# Designing a minibinder against L-2-amino-thiazoline-4-carboxylic acid hydrolase

The target is L-2-amino-thiazoline-4-carboxylic acid hydrolase from Actinomycetes.

Target sequence: MTGEPSPLGPAEKVDLWRQRFFEAQAAAEEFVLGEHGEAGLAAWIQANSRITAELLRAQRPADVSATDHFMTRLRNQLLLYDSAVTSEAGPSGTVLRNADCGILRYRKRAARAGVVLTFSSPCAYCQELNTAIAARYVEPDVTVTCEQAGDGCTWRAESPQPTGCDAAGSPQRGRATG

Starting binder: NEKIYEALSVYGNLVLAAQEIAPELSDEEFEEVMENVEETMIDYLDENLDDETAELLKKVLGV

Folding the sequences together gives this model.
Amino acid sequence: MTGEPSPLGPAEKVDLWRQRFFEAQAAAEEFVLGEHGEAGLAAWIQANSRITAELLRAQRPADVSATDHFMTRLRNQLLLYDSAVTSEAGPSGTVLRNADCGILRYRKRAARAGVVLTFSSPCAYCQELNTAIAARYVEPDVTVTCEQAGDGCTWRAESPQPTGCDAAGSPQRGRATG
Amino acid sequence: NEKIYEALSVYGNLVLAAQEIAPELSDEEFEEVMENVEETMIDYLDENLDDETAELLKKVLGV
């Protein structure tokens, strides 16, 4: 790397690791597309979602719902790449608003350096993978969706039937209101 | 091909876990974690894939 002891600050060390990740990711995507086509990319997304959901189940704190755990980890992943993300409660559940995505910035930098787009858009890997993880991991009545807009995206975790909770706050298992 | 996809997925998760703890590490600990991620991935590839495929994925991932 460098030929002399150079004090890289914490931000520079983190950026070097992010760059290594994106270089490896781009190489893996090109390999899978070249060897196995678009069906291979799709199969990789499914395998990854299965492995990641298993890891999340093993790591989930006892006092945290699967949805909250997933959304917190997603928020933290976005923050690891210097995304401008905020979290808020919406009428149907949690909303993450990502106004300026650091992951997208890395993808655009790679494109300027000549890395060919492999998935259908620069955000597709992230969106397809995290949607698949959520489908395997969060509660069955929760839907997690992503809407890409501008330089970022919005993730929503929504419950379609919020009207089943009794006044005592106890869960009403098996008493469907929808 | 499932084992290939699983290996690529394992690497992504190792890197993510390292990134999540990186802000709390000293410079020396950070470099040690980076080396340990690579060594762990090399071991995973050697243990779970045939030799030809393992060497190919090491080149793809740069490990």

All structures and outcomes here are computed rather than measured, with each verdict resting on how a structure prediction model scores the interface.

## The middle of helix 1

The first mutant alters the binder's helix 1, with glutamate in place of Gly12, histidine in place of Asn13, isoleucine in place of Leu16 and methionine in place of Glu20. It ranks better than the start and becomes the current lead. Gly12 only grazes the target's Phe21, whereas Glu12 lies against that ring and hydrogen-bonds to the target's Gln25, Asn48 and Tyr125, all able to donate to a carboxylate. His13 keeps a hydrogen bond to target Thr52, and Ile16 shifts from target Gln77 to Phe21. Met20 trades a salt bridge with target Arg73 for packing against Asn76, Gln77 and Leu80. The polar network plausibly helps, but the substitutions share the credit.

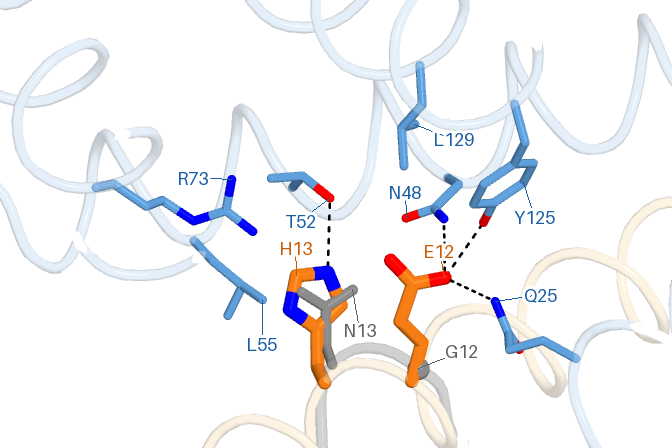
His13 and Glu12 (new side chains orange) replace Asn13 and Gly12 (old in gray) near target Gln25, Asn48, Thr52 and Tyr125 (blue). These views use one predicted model apiece and draw its polar contacts as dashes; the description keeps to bonds found in a majority of the models.

With glutamine in place of Glu12, arginine in place of His13, and glutamate in place of both Val15 and Asp27, the binder is far inferior by the score. Gln12 keeps the same hydrogen-bond partners, but Arg13 loses the bond to target Thr52, and Glu27, on helix 2, loses the salt bridge to target Lys13. Glu15 hydrogen-bonds to target Trp17 while sitting against that ring and Phe21. Shielding a charge from water among aromatic rings may be part of the cost.

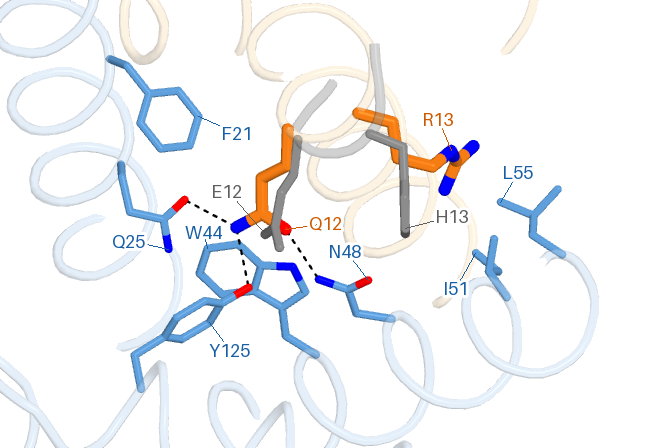
Glutamine in place of Glu12 and arginine in place of His13, with target Phe21, Gln25, Asn48, Leu55 and Tyr125.

## Helix 2 and the flanking contacts

Alanine in place of Phe30, on the binder's helix 2, leaves the ranking about the same. The phenyl ring rests on the target's Trp17, while alanine finds no lasting partner, so this aromatic contact appears dispensable. Like every mutant that only ties or falls behind, this one is not carried forward.

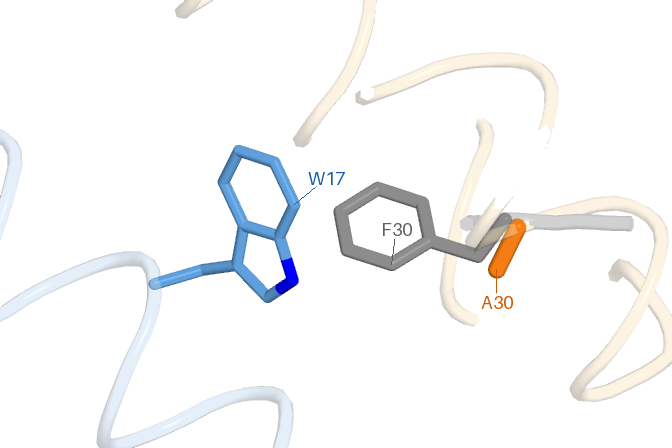
Alanine in place of Phe30, beside target Trp17.

Asparagine in place of the binder's Asp27 is computed to be roughly neutral. The salt bridge to target Lys13 disappears, but Asn27 still lies against that lysine, meets target Pro10 and hydrogen-bonds to the backbone of target Leu8. These contacts may compensate for the lost charge pair.

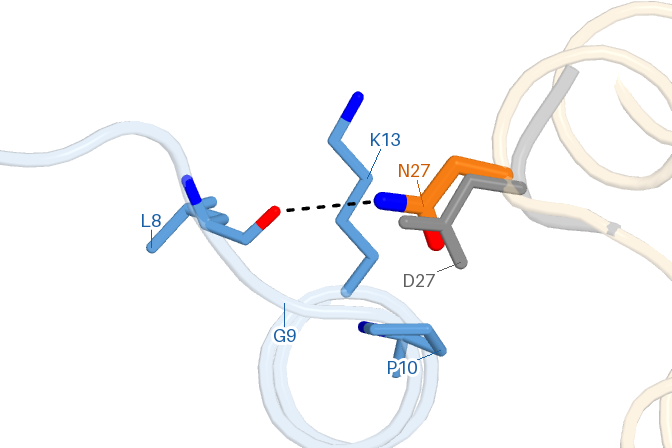
Asparagine in place of Asp27, with target Leu8, Pro10 and Lys13.

Early in the binder's helix 1, leucine in place of Ile4 makes little difference to the score. Isoleucine only brushes the target's Phe31 and His36. Leucine, which branches farther from the backbone, settles against Phe31 without evident benefit.

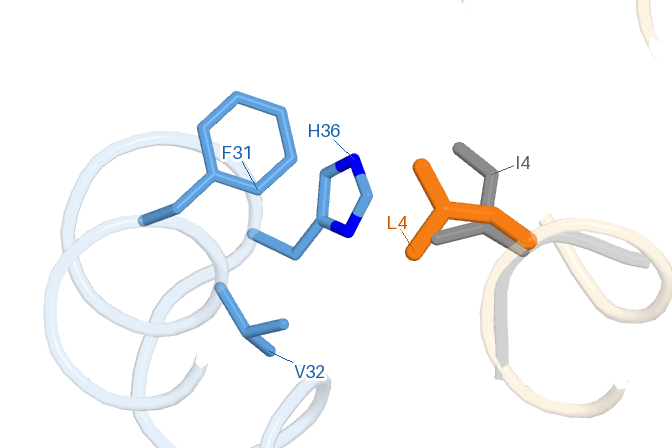
Leucine in place of Ile4, with target Phe31, Val32 and His36.

## Along the binding faces of helices 1 and 2

The next mutant carries asparagine in place of His13, aspartate in place of Met20, glutamine in place of Phe30 and tyrosine in place of Glu31. It underperforms the current lead in silico. Asn13 preserves the hydrogen bond to target Thr52, but the short, charged Asp20 hardly reaches the surface around target Leu80 that methionine covers. Gln30 meets target Val14 instead of Trp17, Tyr31 gains target Lys13, and the binder's Ile16 leaves target Phe21. Since position 30 tolerates alanine, poorer packing along helix 1 is a reasonable suspect.

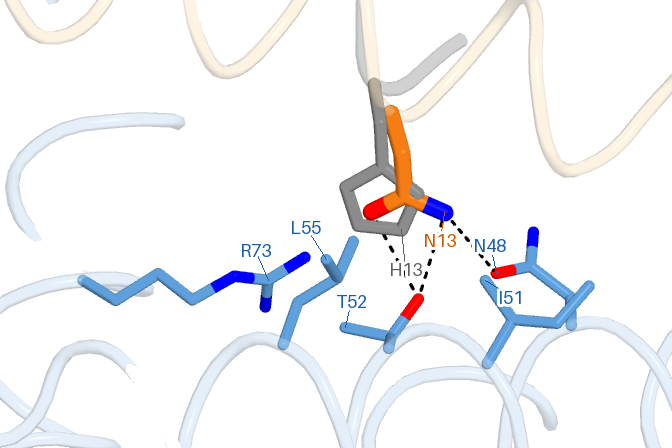
Asparagine in place of His13, with target Asn48, Thr52 and Leu55.

Combining glutamine in place of Glu2, valine in place of Ile16, tryptophan in place of Glu31 and isoleucine in place of Met34 gives a binder that ranks worse. Gln2 forfeits the salt bridge to target Arg50, and the smaller Val16 scarcely reaches target Phe21. Trp31 finds target Leu8, while Ile34 stays on target Trp17. The binder's Tyr11 also leaves Phe21, so thinner coverage of that ring may contribute, though no substitution is isolated.

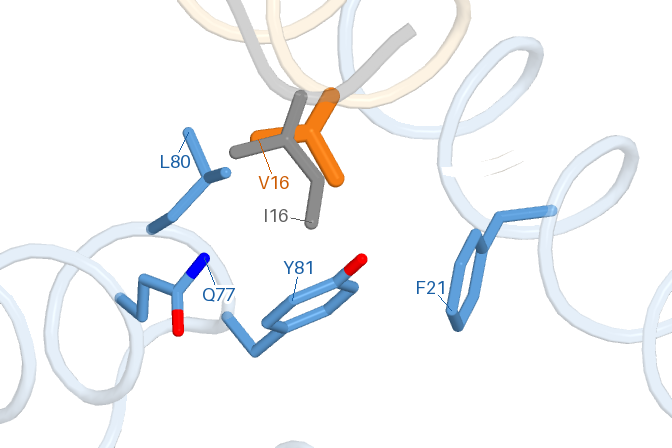
Valine in place of Ile16, with target Phe21, Gln77, Leu80 and Tyr81.

Helix 1 next receives serine in place of Tyr5, histidine in place of Glu12, tryptophan in place of Val15 and valine in place of Gln19. The set is computed to be strongly unfavorable. The model cannot place this binder reliably, so only the old contacts offer clues. Tyr5 normally nestles among the target's Val32, His36, Gly40, Ala43 and Trp44, a space serine is too small to fill. Tryptophan might crowd target Phe21, and the hydrogen bonds of Glu12 and Gln19 are also at risk.

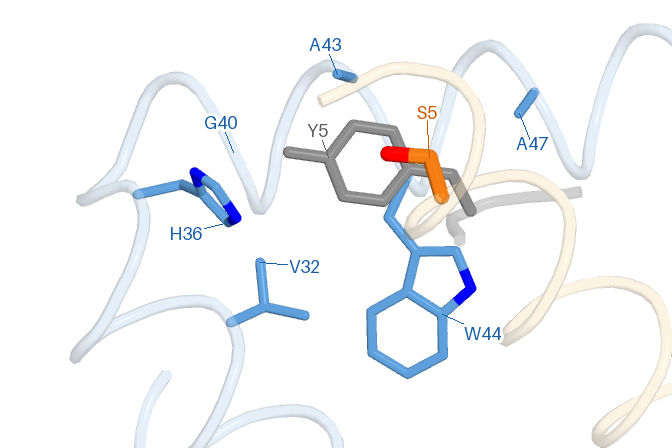
Serine in place of Tyr5, with target Val32, His36, Ala43 and Trp44.

On its own, valine in place of the binder's Gln19 is inferior by the score. Glutamine's amide hydrogen-bonds to the target's Tyr81. Valine touches target Trp17 and Leu80 but has no polar group to make that bond, and the binder's Tyr11 and Ile16 both slip off target Phe21. Gln19 may therefore help seat the helix.

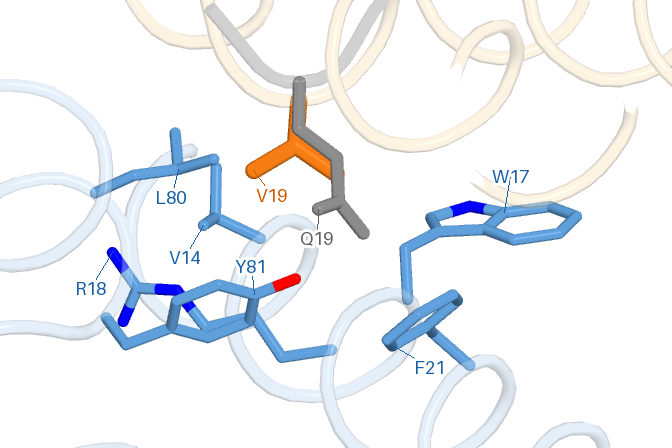
Valine in place of Gln19, with target Trp17, Leu80 and Tyr81.

## The binder's N-terminus

A mutant with isoleucine in place of Asn1 ranks far worse. Asparagine only skims the target's His36 and isoleucine packs against it, so the local contacts do not explain the drop. Farther away, the binder's Tyr11 and Ile16 lose target Phe21 and Met20 loses target Asn76, which suggests that the helix sits differently.

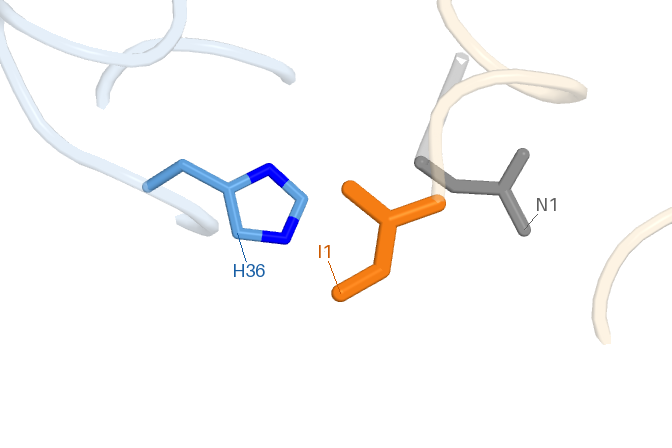
Isoleucine in place of Asn1, beside target His36.

One residue along, aspartate in place of Glu2 scores about level with the current lead. The shorter acid no longer forms a salt bridge with target Arg50, while the binder's Glu12 gains packing with target Tyr125 and His13 gains a hydrogen bond to target Asn48. The bridge seems either minor or easily offset.

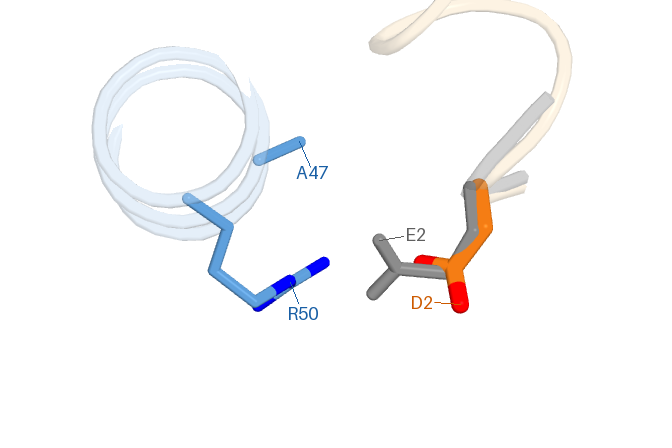
Aspartate in place of Glu2, with target Ala47 and Arg50.

## Around the target's Trp17 and Leu80

Lysine in place of Met34, on the binder's helix 2, outperforms the current lead in silico and is carried forward as the basis for comparison. Both side chains lie against the target's Trp17. Lysine can lay its methylene chain along an indole and offer its charge to the ring, although such a cation–π interaction is only an inference here. The binder's Val15 and Ala18 also close onto Trp17, and Glu12 shifts its packing from target Phe21 to Tyr125. The gain comes despite losing the salt bridge between binder Glu38 and target Arg20.

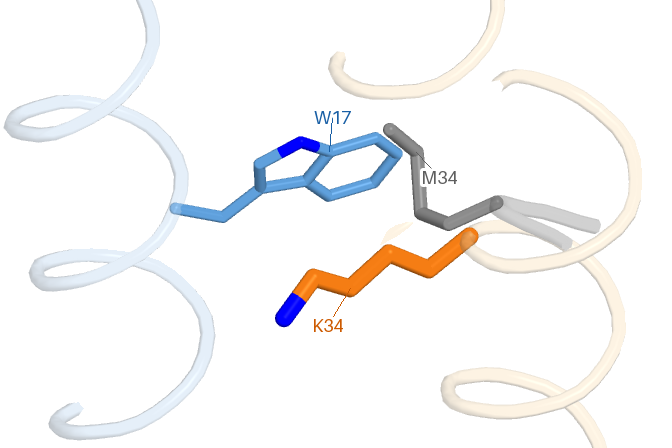
Lysine in place of Met34, beside target Trp17.

With alanine in place of both Ser9 and Gln19, asparagine in place of His13 and isoleucine in place of Val60, the binder ranks worse than the new lead. The alanines keep some packing but give up hydrogen bonds: Ser9's to target Asn48, and Gln19's to target Tyr81 and the Trp17 backbone. Asn13 still bonds to target Thr52, while Ile60, on helix 3, keeps target Ala27 and Phe31 but loses Ala28. Reduced polar anchoring is a plausible cause.

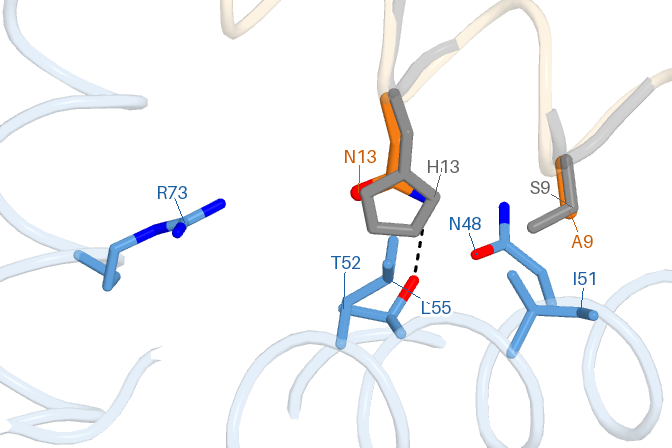
Asparagine in place of His13 and alanine in place of Ser9, with target Asn48, Ile51 and Thr52.

Another mutant has phenylalanine in place of Glu6, methionine in place of Pro23, aspartate in place of Phe30 and valine in place of Leu61. It underperforms severely in silico, and its position on the target is too uncertain to interpret. In the current lead, Glu6 pairs with target Arg50 and touches Ile51, Phe30 covers target Lys13, Val14 and Trp17, and Pro23 and Leu61 make only glancing contact. Removing a charge pair while putting an acid on a largely nonpolar patch could be costly, but the cause is unresolved.

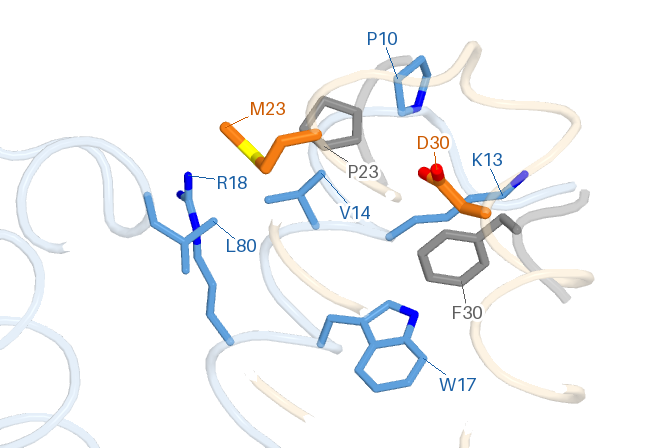
Aspartate in place of Phe30 and methionine in place of Pro23, with target Lys13, Val14, Trp17 and Arg18.

Tyrosine in place of the binder's Met20 ranks about equally. It retains packing against target Gln77 and Leu80, adds Asn76, and hydrogen-bonds to the target backbone at Asn76 and Gln77. Either large, uncharged side chain seems to serve, and the added bonds bring no clear advantage.

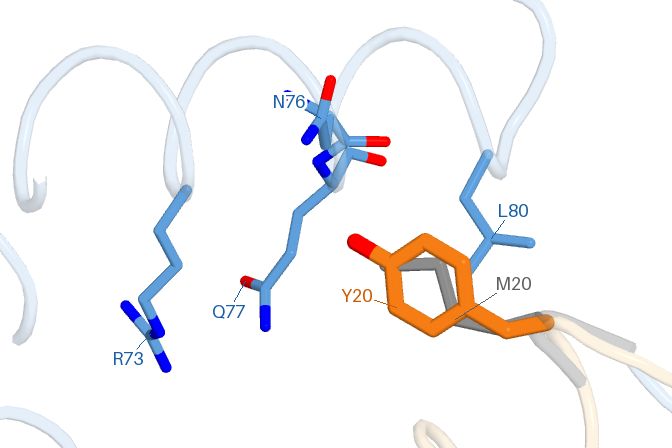
Tyrosine in place of Met20, with target Asn76, Gln77 and Leu80.

Alanine in place of the binder's Gln19, now alone, is computed to be unfavorable. It still touches target Trp17 and Leu80, but the hydrogen bonds to target Tyr81 and the Trp17 backbone vanish. The binder's Tyr11 also moves from target Phe21 to Arg20, and Glu12 loses its bond to target Gln25. Valine and alanine each fall short here, which suggests that glutamine's reach and polar tip matter.

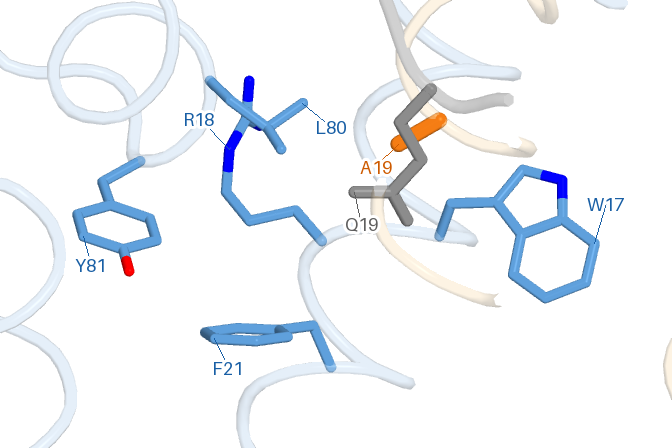
Alanine in place of Gln19, with target Trp17, Arg18, Leu80 and Tyr81.

## Helix 3 and the target's Phe31

The score is essentially unchanged with glycine in place of the binder's Leu56. Leucine leans on the target's Phe31, and glycine makes no persistent contact. The binder's Leu57 and Val60 also cover that ring, which may explain the tolerance.

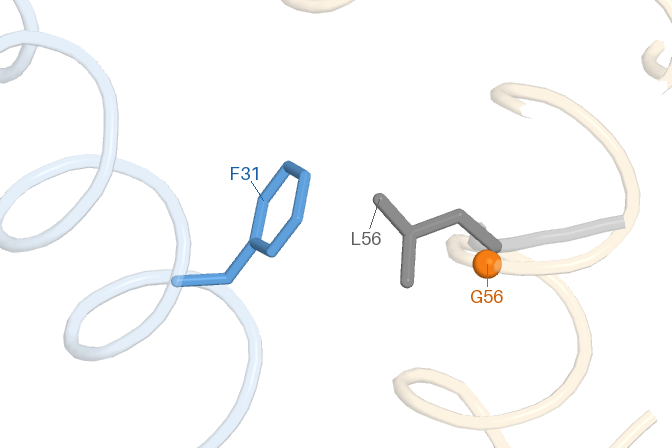
Glycine in place of Leu56, beside target Phe31.

## The whole interface

The best design carries Glu12, His13, Ile16 and Met20 from the first mutant, plus Lys34. It ranks far better than the start, and its interface is predicted with confidence.

Final binder: NEKIYEALSVYEHLVIAAQMIAPELSDEEFEEVKENVEETMIDYLDENLDDETAELLKKVLGV

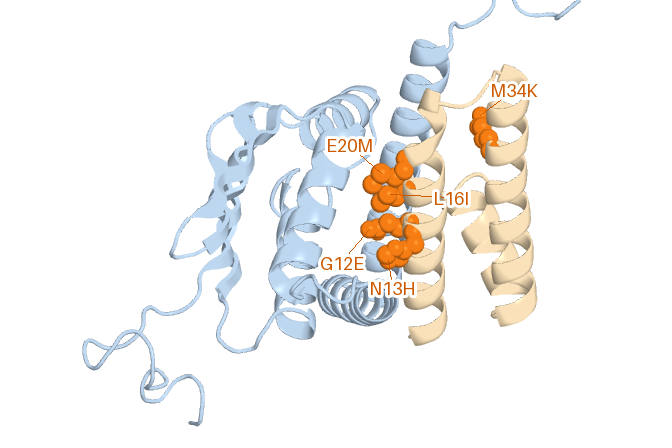
The final complex, with the target pale blue, the binder pale orange and the side chains that differ from the start as orange spheres.

The predictions favor a binder whose helix 1 combines close packing with polar side chains long enough to reach their partners. The clearest case is glutamine at 19, bonding to target Tyr81. Glutamate at 12, facing target Gln25, Asn48 and Tyr125, is supported only by combined substitutions. So are tyrosine at 5 beside target His36 and Trp44, histidine at 13 by target Thr52, valine at 15 and isoleucine at 16 on target Phe21, and a large, uncharged residue at 20 on target Leu80. On helix 2, lysine is preferred to methionine at 34, against target Trp17.

The predictions disfavor small nonpolar residues at binder position 19 and isoleucine at position 1. Losing the contact of binder Tyr11 or Ile16 with target Phe21 repeatedly accompanies a worse ranking. Binder positions 2, 4, 27, 30 and 56 each tolerate the single substitution tried, so a contact seen in a model need not be one on which predicted binding depends.